# Designing a minibinder against UPF0102 protein G01um101430_65

The target was the bacterial UPF0102 protein G01um101430_65.

Target sequence: MQGKQLGSFGEKIAENFLKKRGYKILDRNYYSKFAAGPLRGEVDIVAKRDNVISFIEVKTLLSQEAFLPEDKVDWKKQRKLVRTAESWLMKNRIPLESPWQIDVVAIITDFSRKSAKIRHFKNAIC

Starting binder: DDEEVISIKVLIKMLKDHQKHLLKELFKLMSSGSSGGSSKERKEAIEKIMKDYEETQKYLKILKAMLANNPDVDLQ

This is the structural model for those sequences.
């Protein structure tokens, strides 16, 4: 087996979180293009629970610089995620009419509690 | 059920464990030296591991700073 991508640190945390909640992991790091820079424009985790396929973007917000003005950038990234999800469904011969959604799993630092919170935002991108 | 809380100390441990995993994978790729796989695929895998490792170093620095520089005076 070669060509399998390694999950990032945030992806491993998210994956464990999802598995605890009954998700089956179907794919990791599905790219529609070559990665040459930061991990953007791909689907980080593809998972399934209750016959619904979730395409998950993992956000690791461990820096105070993570907050950006993102109206257009978020919108364009959202469209790329939808297209990438559809590409994955087609590649795996799953009808586009099948139940699927795009979720965000965020790992967010809480300076006041000296902790990090993992939050799952289901169906976060329409 | 859509949330879980992890302490910074636990997160640091998980990050160090991930780094250890990345170094093991890097060692395997550099040690295999065999002509079995494509050298391009091997180079790309090495590059990805190195980038992931650099990212974890950045995260460790931030998390350790949070522990050291974050007194309890306003952390209610």
């Amino acid at each position: 087996m070669q060509g399998k991508q390694l999950g990032s640190f945030g992806e491993k945390i998210a994956e464990n979180f999802l598995k605890k909640r009954g998700y089956k992991i179907l794919d990791r790091n599905y790219y529609s293009k070559f990665a040459a820079g930061p991990l953007r424009g791909e689907v980080d985790i593809v998972a399934k629970r209750d016959n619904v396929i979730s395409f998950i973007e993992v956000k690791t917000l461990l820096s105070q610089e993570a907050f950006l003005p993102e109206d257009k950038v978020d919108w364009k990234k959202q469209r790329k995620l939808v297209r990438t999800a559809e590409s994955w469904l087609m590649k795996n011969r799953i009808p586009l009419e099948s139940p699927w959604q795009i979720d965000v799993v965020a790992i967010i630092t809480d300076f006041s509690r000296k902790s990090a919170k993992i939050r799952h935002f289901k169906n976060a991108i329409c | 059920d859509d949330e879980e809380v992890i302490s910074i100390k636990v997160l640091i441990k998980m990050l160090k464990d991930h780094q250890k995993h990345l170094l093991k994978e890097l060692f395997k790729l550099m040690s295999s030296g065999s002509s079995g796989g494509s050298s391009k695929e091997r180079k790309e895998a090495i590059e990805k591991i190195m980038k992931d490792y650099e990212e974890t170093q950045k995260y460790l620095k931030i998390l350790k700073a949070m522990l050291a520089n974050n007194p309890d005076v306003d952390l209610q």

Every structure and every effect on binding described here was computed rather than measured.

## E to R at position 4, L to E at 15, L to I at 63

This variant was predicted to bind far more weakly than the starting design, which remained the incumbent. Originally, the binder's strand residue E4 formed salt bridges with the target's K20 and R21. On the binder's helices, L15 rested against target F9 and L63 grazed target T109.

The variant could not be placed reliably, so its contacts were unknown. A positive charge beside two basic residues, or a negative one against an aromatic ring, could have been costly, but neither was tested alone.

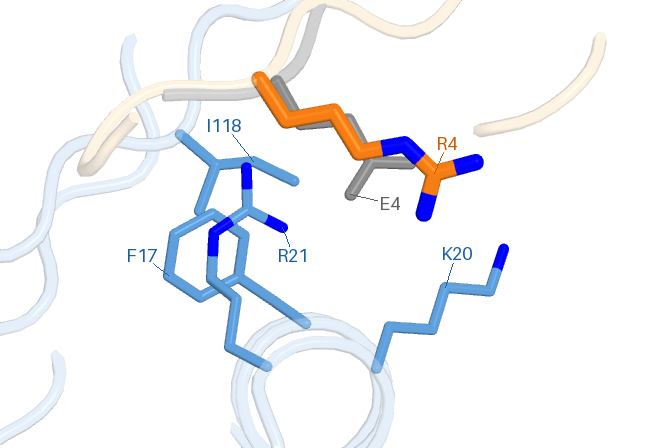
E to R at position 4, with the old side chain gray, the new one orange, and target F17, K20, R21 and I118 blue. Throughout, dashed lines are the polar contacts of just the one model drawn; some don't hold up in repeat predictions, and the text doesn't count them.

## D to N at position 2, K to S at 58

Predicted binding tightened, and this pair became part of the incumbent. In the binder's opening loop, N2 kept the backbone hydrogen bond to target H120 and replaced a salt bridge to target K122 with a hydrogen bond. On the second helix, S58 brushed target K4, whereas lysine had lacked a steady partner.

Elsewhere, binder I62 gained contact with target F111, while binder N70 lost its packing against target K114. These small shifts did not clearly explain the gain.

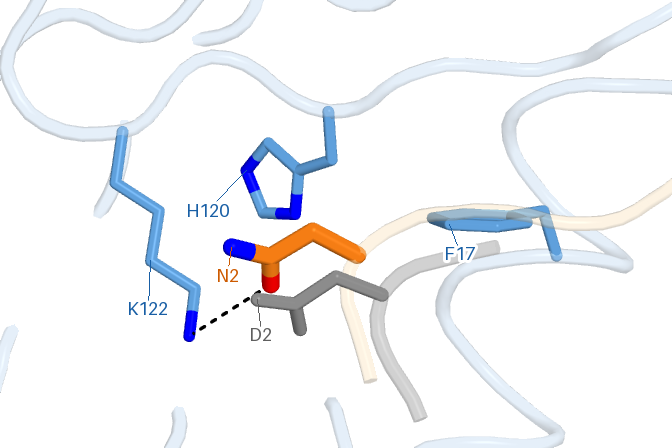
D to N at position 2, shown with target F17, H120 and K122.

## L to E at position 22, M to K at 66

The model predicted weaker binding, so neither substitution was kept. Binder residue 22 only skimmed target S8 in either form. On the second helix, M66 had lain against target T109 and F111, and lysine retained only F111. Binder I6 also lost its packing with target I118. A positive charge near the target's K114 may have been unwelcome, though the two substitutions were not separated.

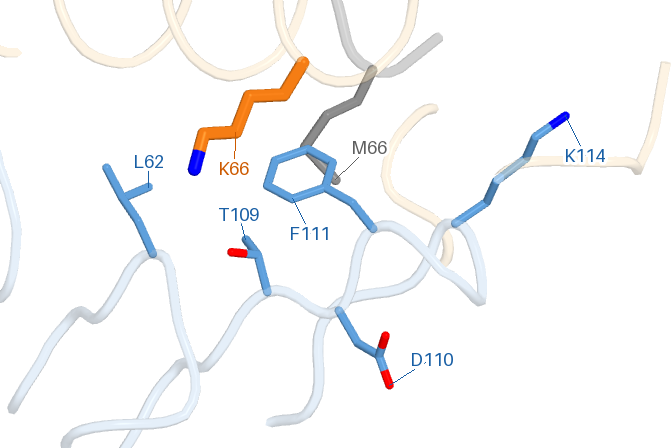
M to K at position 66, with target L62, T109, D110, F111 and K114.

## E to S at position 3, I to K at 6, L to V at 67

This combination was predicted to bind more weakly and was dropped. In the binder's strand, S3 kept a backbone hydrogen bond to target R21 but gave up glutamate's salt bridge to target K117. Binder K6 still reached target A116 and I118, yet brought its charge close to target K20. Binder V67 lost a faint contact with target K114. Removing an acid and adding a base probably suited this positively charged surface poorly.

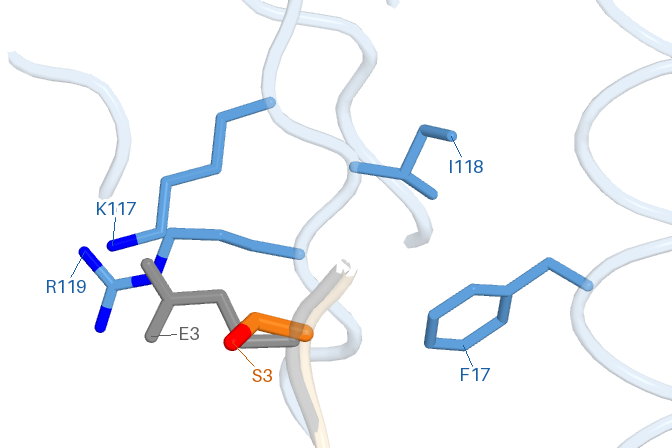
E to S at position 3, beside target F17, K117, I118 and R119.

## I to F at position 8, L to A at 15, M to D at 66

The variant was predicted to bind more tightly, and all three substitutions joined N2 and S58 in the incumbent. On the binder's first helix, F8 preserved isoleucine's contacts with target K114 and S115 and extended to T109 and F111. The smaller A15 still met target F9. Binder D66 let go of target T109, stayed against F111 and formed a salt bridge with K114.

Binder L11 also switched from target F9 to A116, while binder T56 picked up F9. The aromatic ring and the new charge pair were plausible contributors, but neither was isolated.

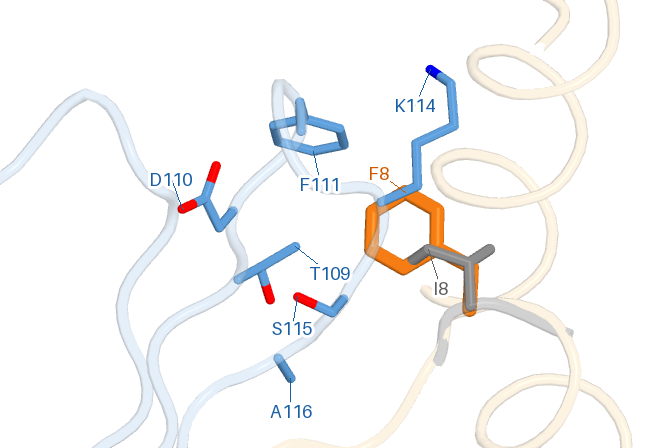
I to F at position 8, among target T109, D110, F111, K114, S115 and A116.

## L to M at position 11, L to Y at 63

Computed binding weakened, and the incumbent stayed. On the binder's first helix, M11 reached target F9 and I13 as well as leucine's partner, A116. Binder Y63 made only glancing contact with target F9 and T109. Meanwhile, binder Y59 lost its hydrogen bond to target T109, and binder E4 its packing against target I118. The bulky tyrosine may have disturbed its neighbors without adding a firm contact of its own.

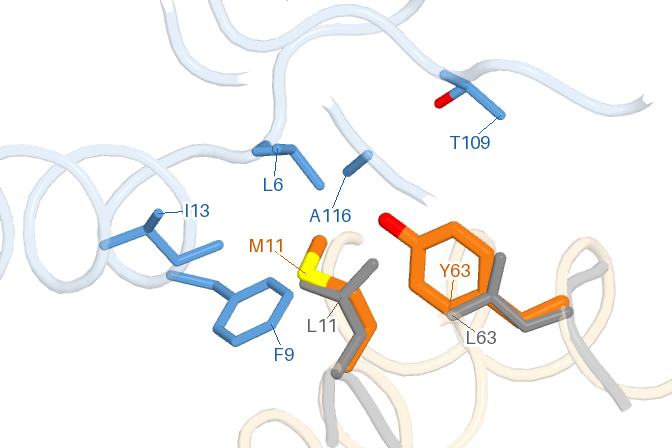
L to M at position 11 and L to Y at 63, with target L6, F9, I13, T109 and A116.

## V to I at position 5, I to L at 6, V to P at 73

Predicted affinity was about the same, so the incumbent held. Like isoleucine, binder L6 made a backbone hydrogen bond to target A116 and leaned on target I118. Binder residue 5 still only brushed the target's strand, and loop residue 73 had no lasting contact in either form.

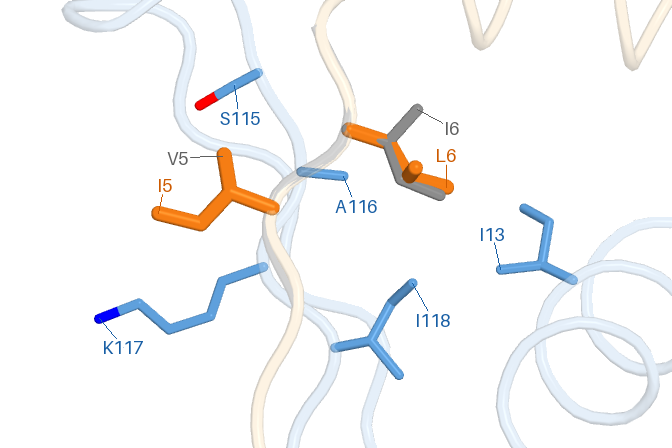
I to L at position 6 and V to I at 5, with target I13 and S115 through I118.

## F to Y at position 8, D to R at 72

This pair was predicted to bind about as tightly as the incumbent and was not adopted. Binder Y8 retained target K114 and S115 but lost the packing against T109 and F111, which suggested that those extra contacts were dispensable. Binder loop residue 72 had no steady target partner with either charge.

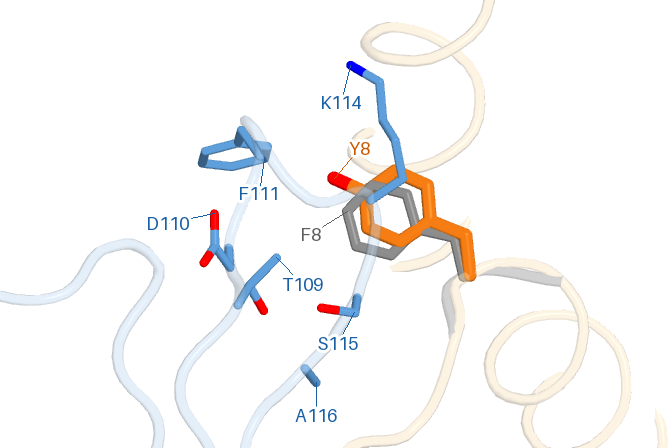
F to Y at position 8, among target T109, D110, F111, K114, S115 and A116.

## I to L at position 6, L to M at 11, E to N at 55

Modelled binding hardly moved, leaving the incumbent in place. Binder L6 preserved the strand contacts, and M11 again added target F9 and I13. On the second helix, residue 55 traded light contact with target L6 and G7 for Q5 and L6. Since methionine was tolerated here, Y63 became the likelier cause of the earlier setback.

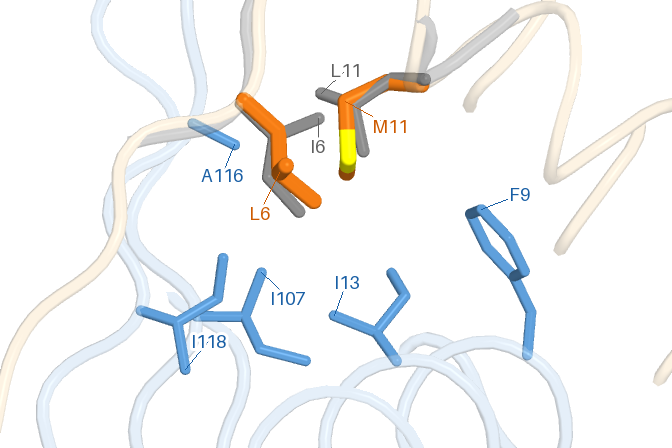
I to L at position 6 and L to M at 11, with target F9, I13, I107, A116 and I118.

## F to I at position 8, Y to L at 59

The variant was predicted to bind far more weakly and was discarded. Binder I8 kept target K114 and S115 but no longer reached T109 or F111. On the second helix, L59 still lay against target L6 and F9, without tyrosine's hydrogen bond to T109.

Packing also vanished between binder E4 and I6 and target I118, and between binder L11 and target A116, although new salt bridges formed near the binder's N terminus. Removing two rings near target T109 may have loosened the wider interface.

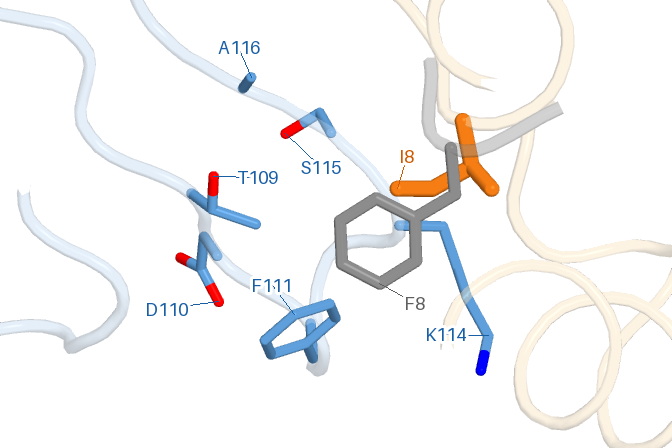
F to I at position 8, with target T109, D110, F111, K114, S115 and A116.

## F to L at position 8, L to A at 11, A to H at 15

Predicted affinity fell sharply, and the incumbent was retained. Binder L8 touched only target K114 and lost its backbone hydrogen bond there. A11 scarcely reached target A116, and H15 met target T60 where alanine had met F9.

The whole binder shifted, losing contacts that included its I6 against target I118 and its H18 hydrogen bond to target S8. Shrinking two side chains while enlarging a third probably changed how the first helix sat.

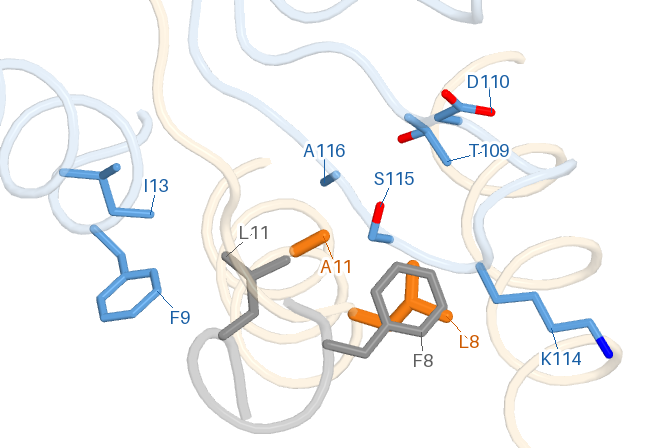
F to L at position 8 and L to A at 11, with target residues including F9, T109, K114 and A116.

## V to I at position 5, I to L at 6

These substitutions left predicted binding essentially unchanged and were not carried forward. Binder I5 remained peripheral, while L6 reproduced the backbone bond to target A116 and the packing against I118. Backbone pairing between strands can often accommodate such similar hydrophobic side chains.

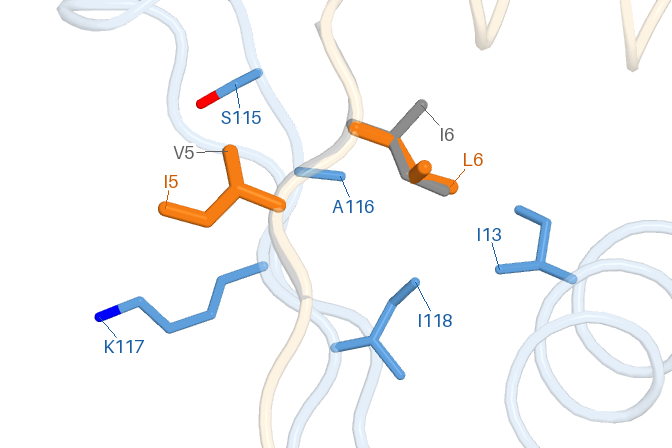
I to L at position 6 and V to I at 5, beside target I13 and S115 through I118.

## L to M at position 23, N to G at 70

The prediction was for similar binding, so the incumbent stood. Binder residue 23 had no consistent target contact before or after. In the incumbent, loop residue N70 rested against target K114. Glycine removed that contact, while binder D66 gained a backbone hydrogen bond to the same lysine. Either the loop contact mattered little or the new bond offset its loss.

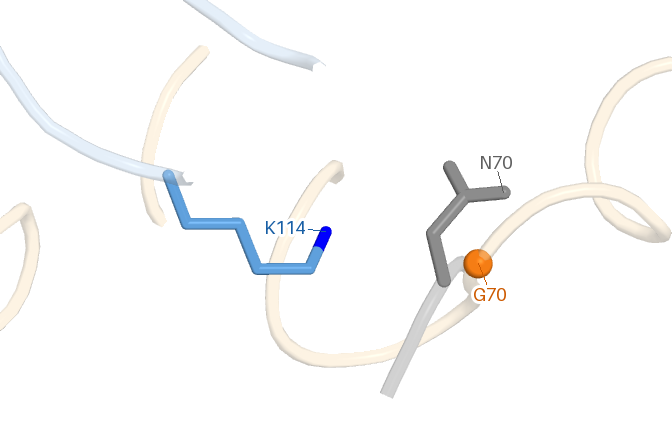
N to G at position 70, shown with target K114.

## V to I at position 5, S to R at 7

No appreciable change in binding was predicted, and neither substitution was kept. Before and after, binder residue 5 grazed target S115 through K117, and residue 7 grazed target K114 and S115. Both strand positions seemed too peripheral for a larger side chain to matter.

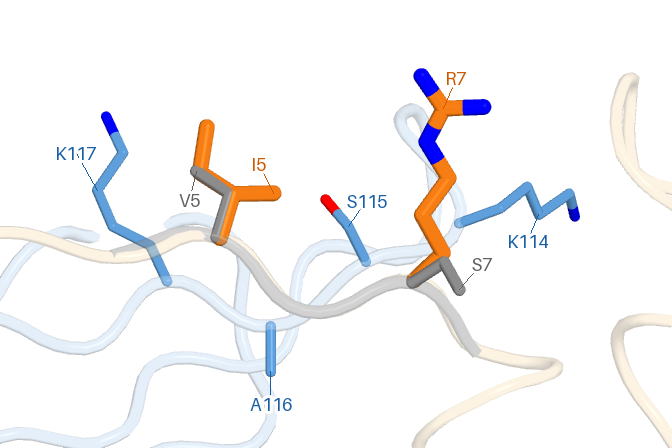
V to I at position 5 and S to R at 7, with target K114 through K117.

## I to L at position 6, Y to I at 59

This variant was expected to bind about as tightly as the incumbent, which stayed. Binder L6 kept its usual contacts. I59 maintained the packing against target L6 and F9 but lost the hydrogen bond to target T109, and binder L11 moved from target A116 to I13.

Tyrosine's hydrogen bond thus appeared dispensable. That pointed toward the loss of F8 in the earlier variant carrying I8 and L59, although leucine and isoleucine need not behave alike at position 59.

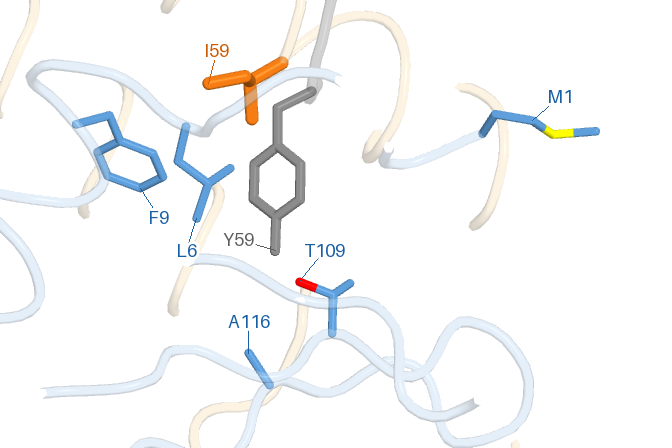
Y to I at position 59, with target M1, L6, F9, T109 and A116.

## N to D at position 2, S to K at 7

Computed affinity stayed roughly level, and the incumbent was unchanged. Binder D2 restored the salt bridge to target K122 and kept the backbone bond to H120, while binder K7 only skimmed target R113 through S115. This reversal hinted that the earlier gain from N2 and S58 owed more to serine, though the surrounding sequence had since changed.

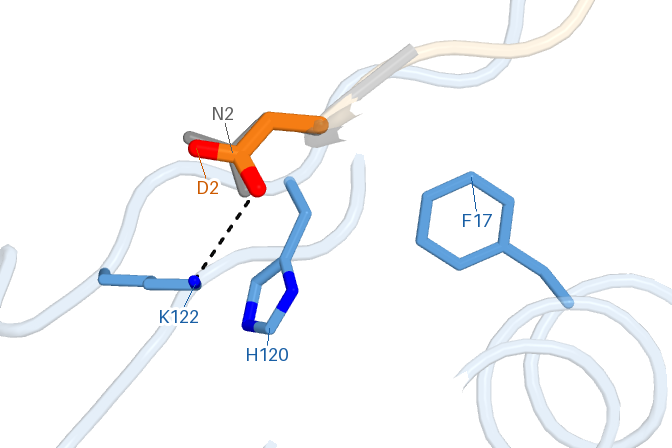
N to D at position 2, beside target F17, H120 and K122.

## N to R at position 2, F to Y at 8

The pair made little difference to predicted binding and was set aside. Binder R2 put a positive charge beside target K122, in place of asparagine's hydrogen bond, but preserved the backbone bond to H120. Binder Y8 again held target K114 and S115 while releasing T109 and F111. Position 2 seemed to work mainly through its backbone.

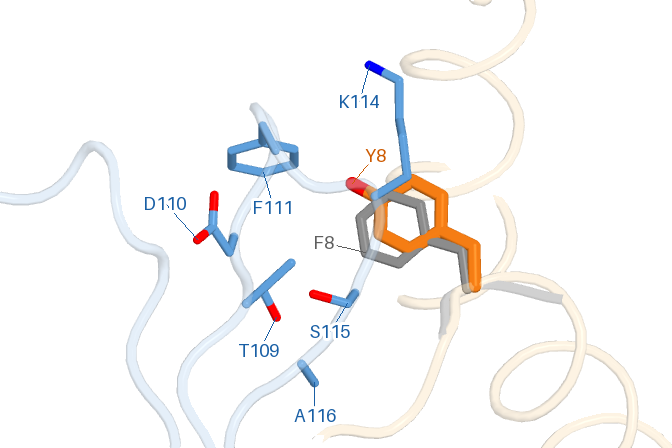
F to Y at position 8, shown with target T109 through F111 and K114 through A116.

## L to M at position 11, N to G at 70

Predicted binding was comparable to the incumbent's, so neither substitution was adopted. Binder M11 added target F9 and I13 to its A116 contact. G70 lost touch with target K114 as binder D66 gained a backbone bond to it. Methionine's longer reach again brought no evident benefit.

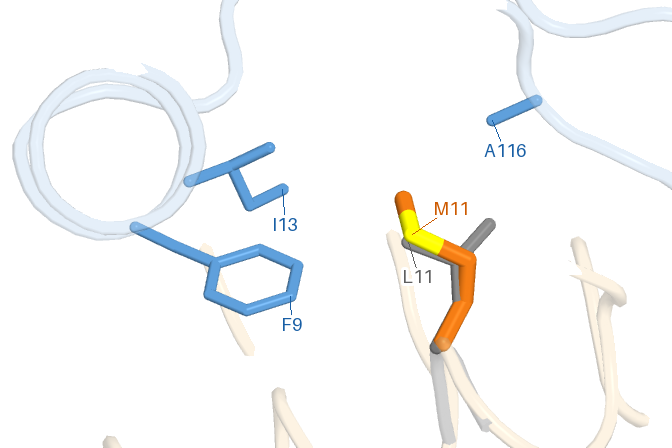
L to M at position 11, with target F9, I13 and A116.

## The final design

The best design carried D to N at position 2, I to F at 8, L to A at 15, K to S at 58 and M to D at 66. It was predicted to bind far more tightly than the start, with a confidently modelled interface.

Final binder: DNEEVISFKVLIKMAKDHQKHLLKELFKLMSSGSSGGSSKERKEAIEKIMKDYEETQSYLKILKADLANNPDVDLQ

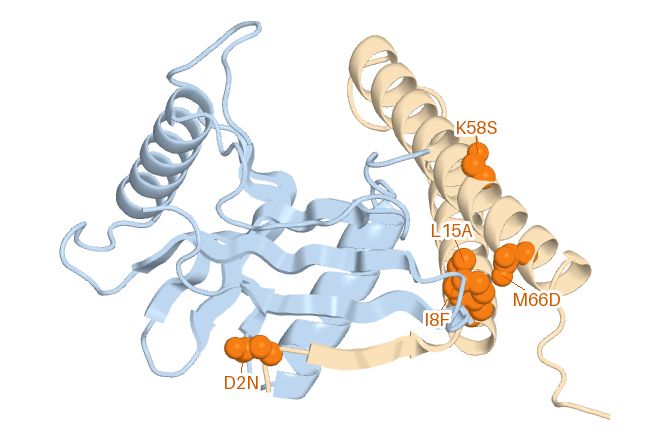
The final complex, with the target pale blue, the binder pale orange and the side chains that differ from the start as orange spheres.

## What this target wants from a binder

The predictions favored a binder that paired with the target's strand, through backbone hydrogen bonds from binder positions 2, 4, 6 and 8 to target H120, I118, A116 and K114. Acidic side chains at binder positions 3, 4 and 66 complemented the target's R119, K20, R21 and K114. Position 6 suited either isoleucine or leucine against target I118.

On the binder's helices, the models favored phenylalanine or tyrosine at position 8 and leucine or methionine at 11. Binder M14, A15, H18, T56 and Y59 surrounded target F9, with isoleucine also tolerated at 59. Positions 2, 5, 7, 23, 70, 72 and 73 accepted the alternatives tried.

The predictions argued against positive charge at binder positions 4, 6 and 66, losing the acid at 3 or the ring at 8, alanine at 11, glutamate or histidine at 15, and tyrosine at 63. Each of these came alongside other substitutions, so their individual costs remained inferences.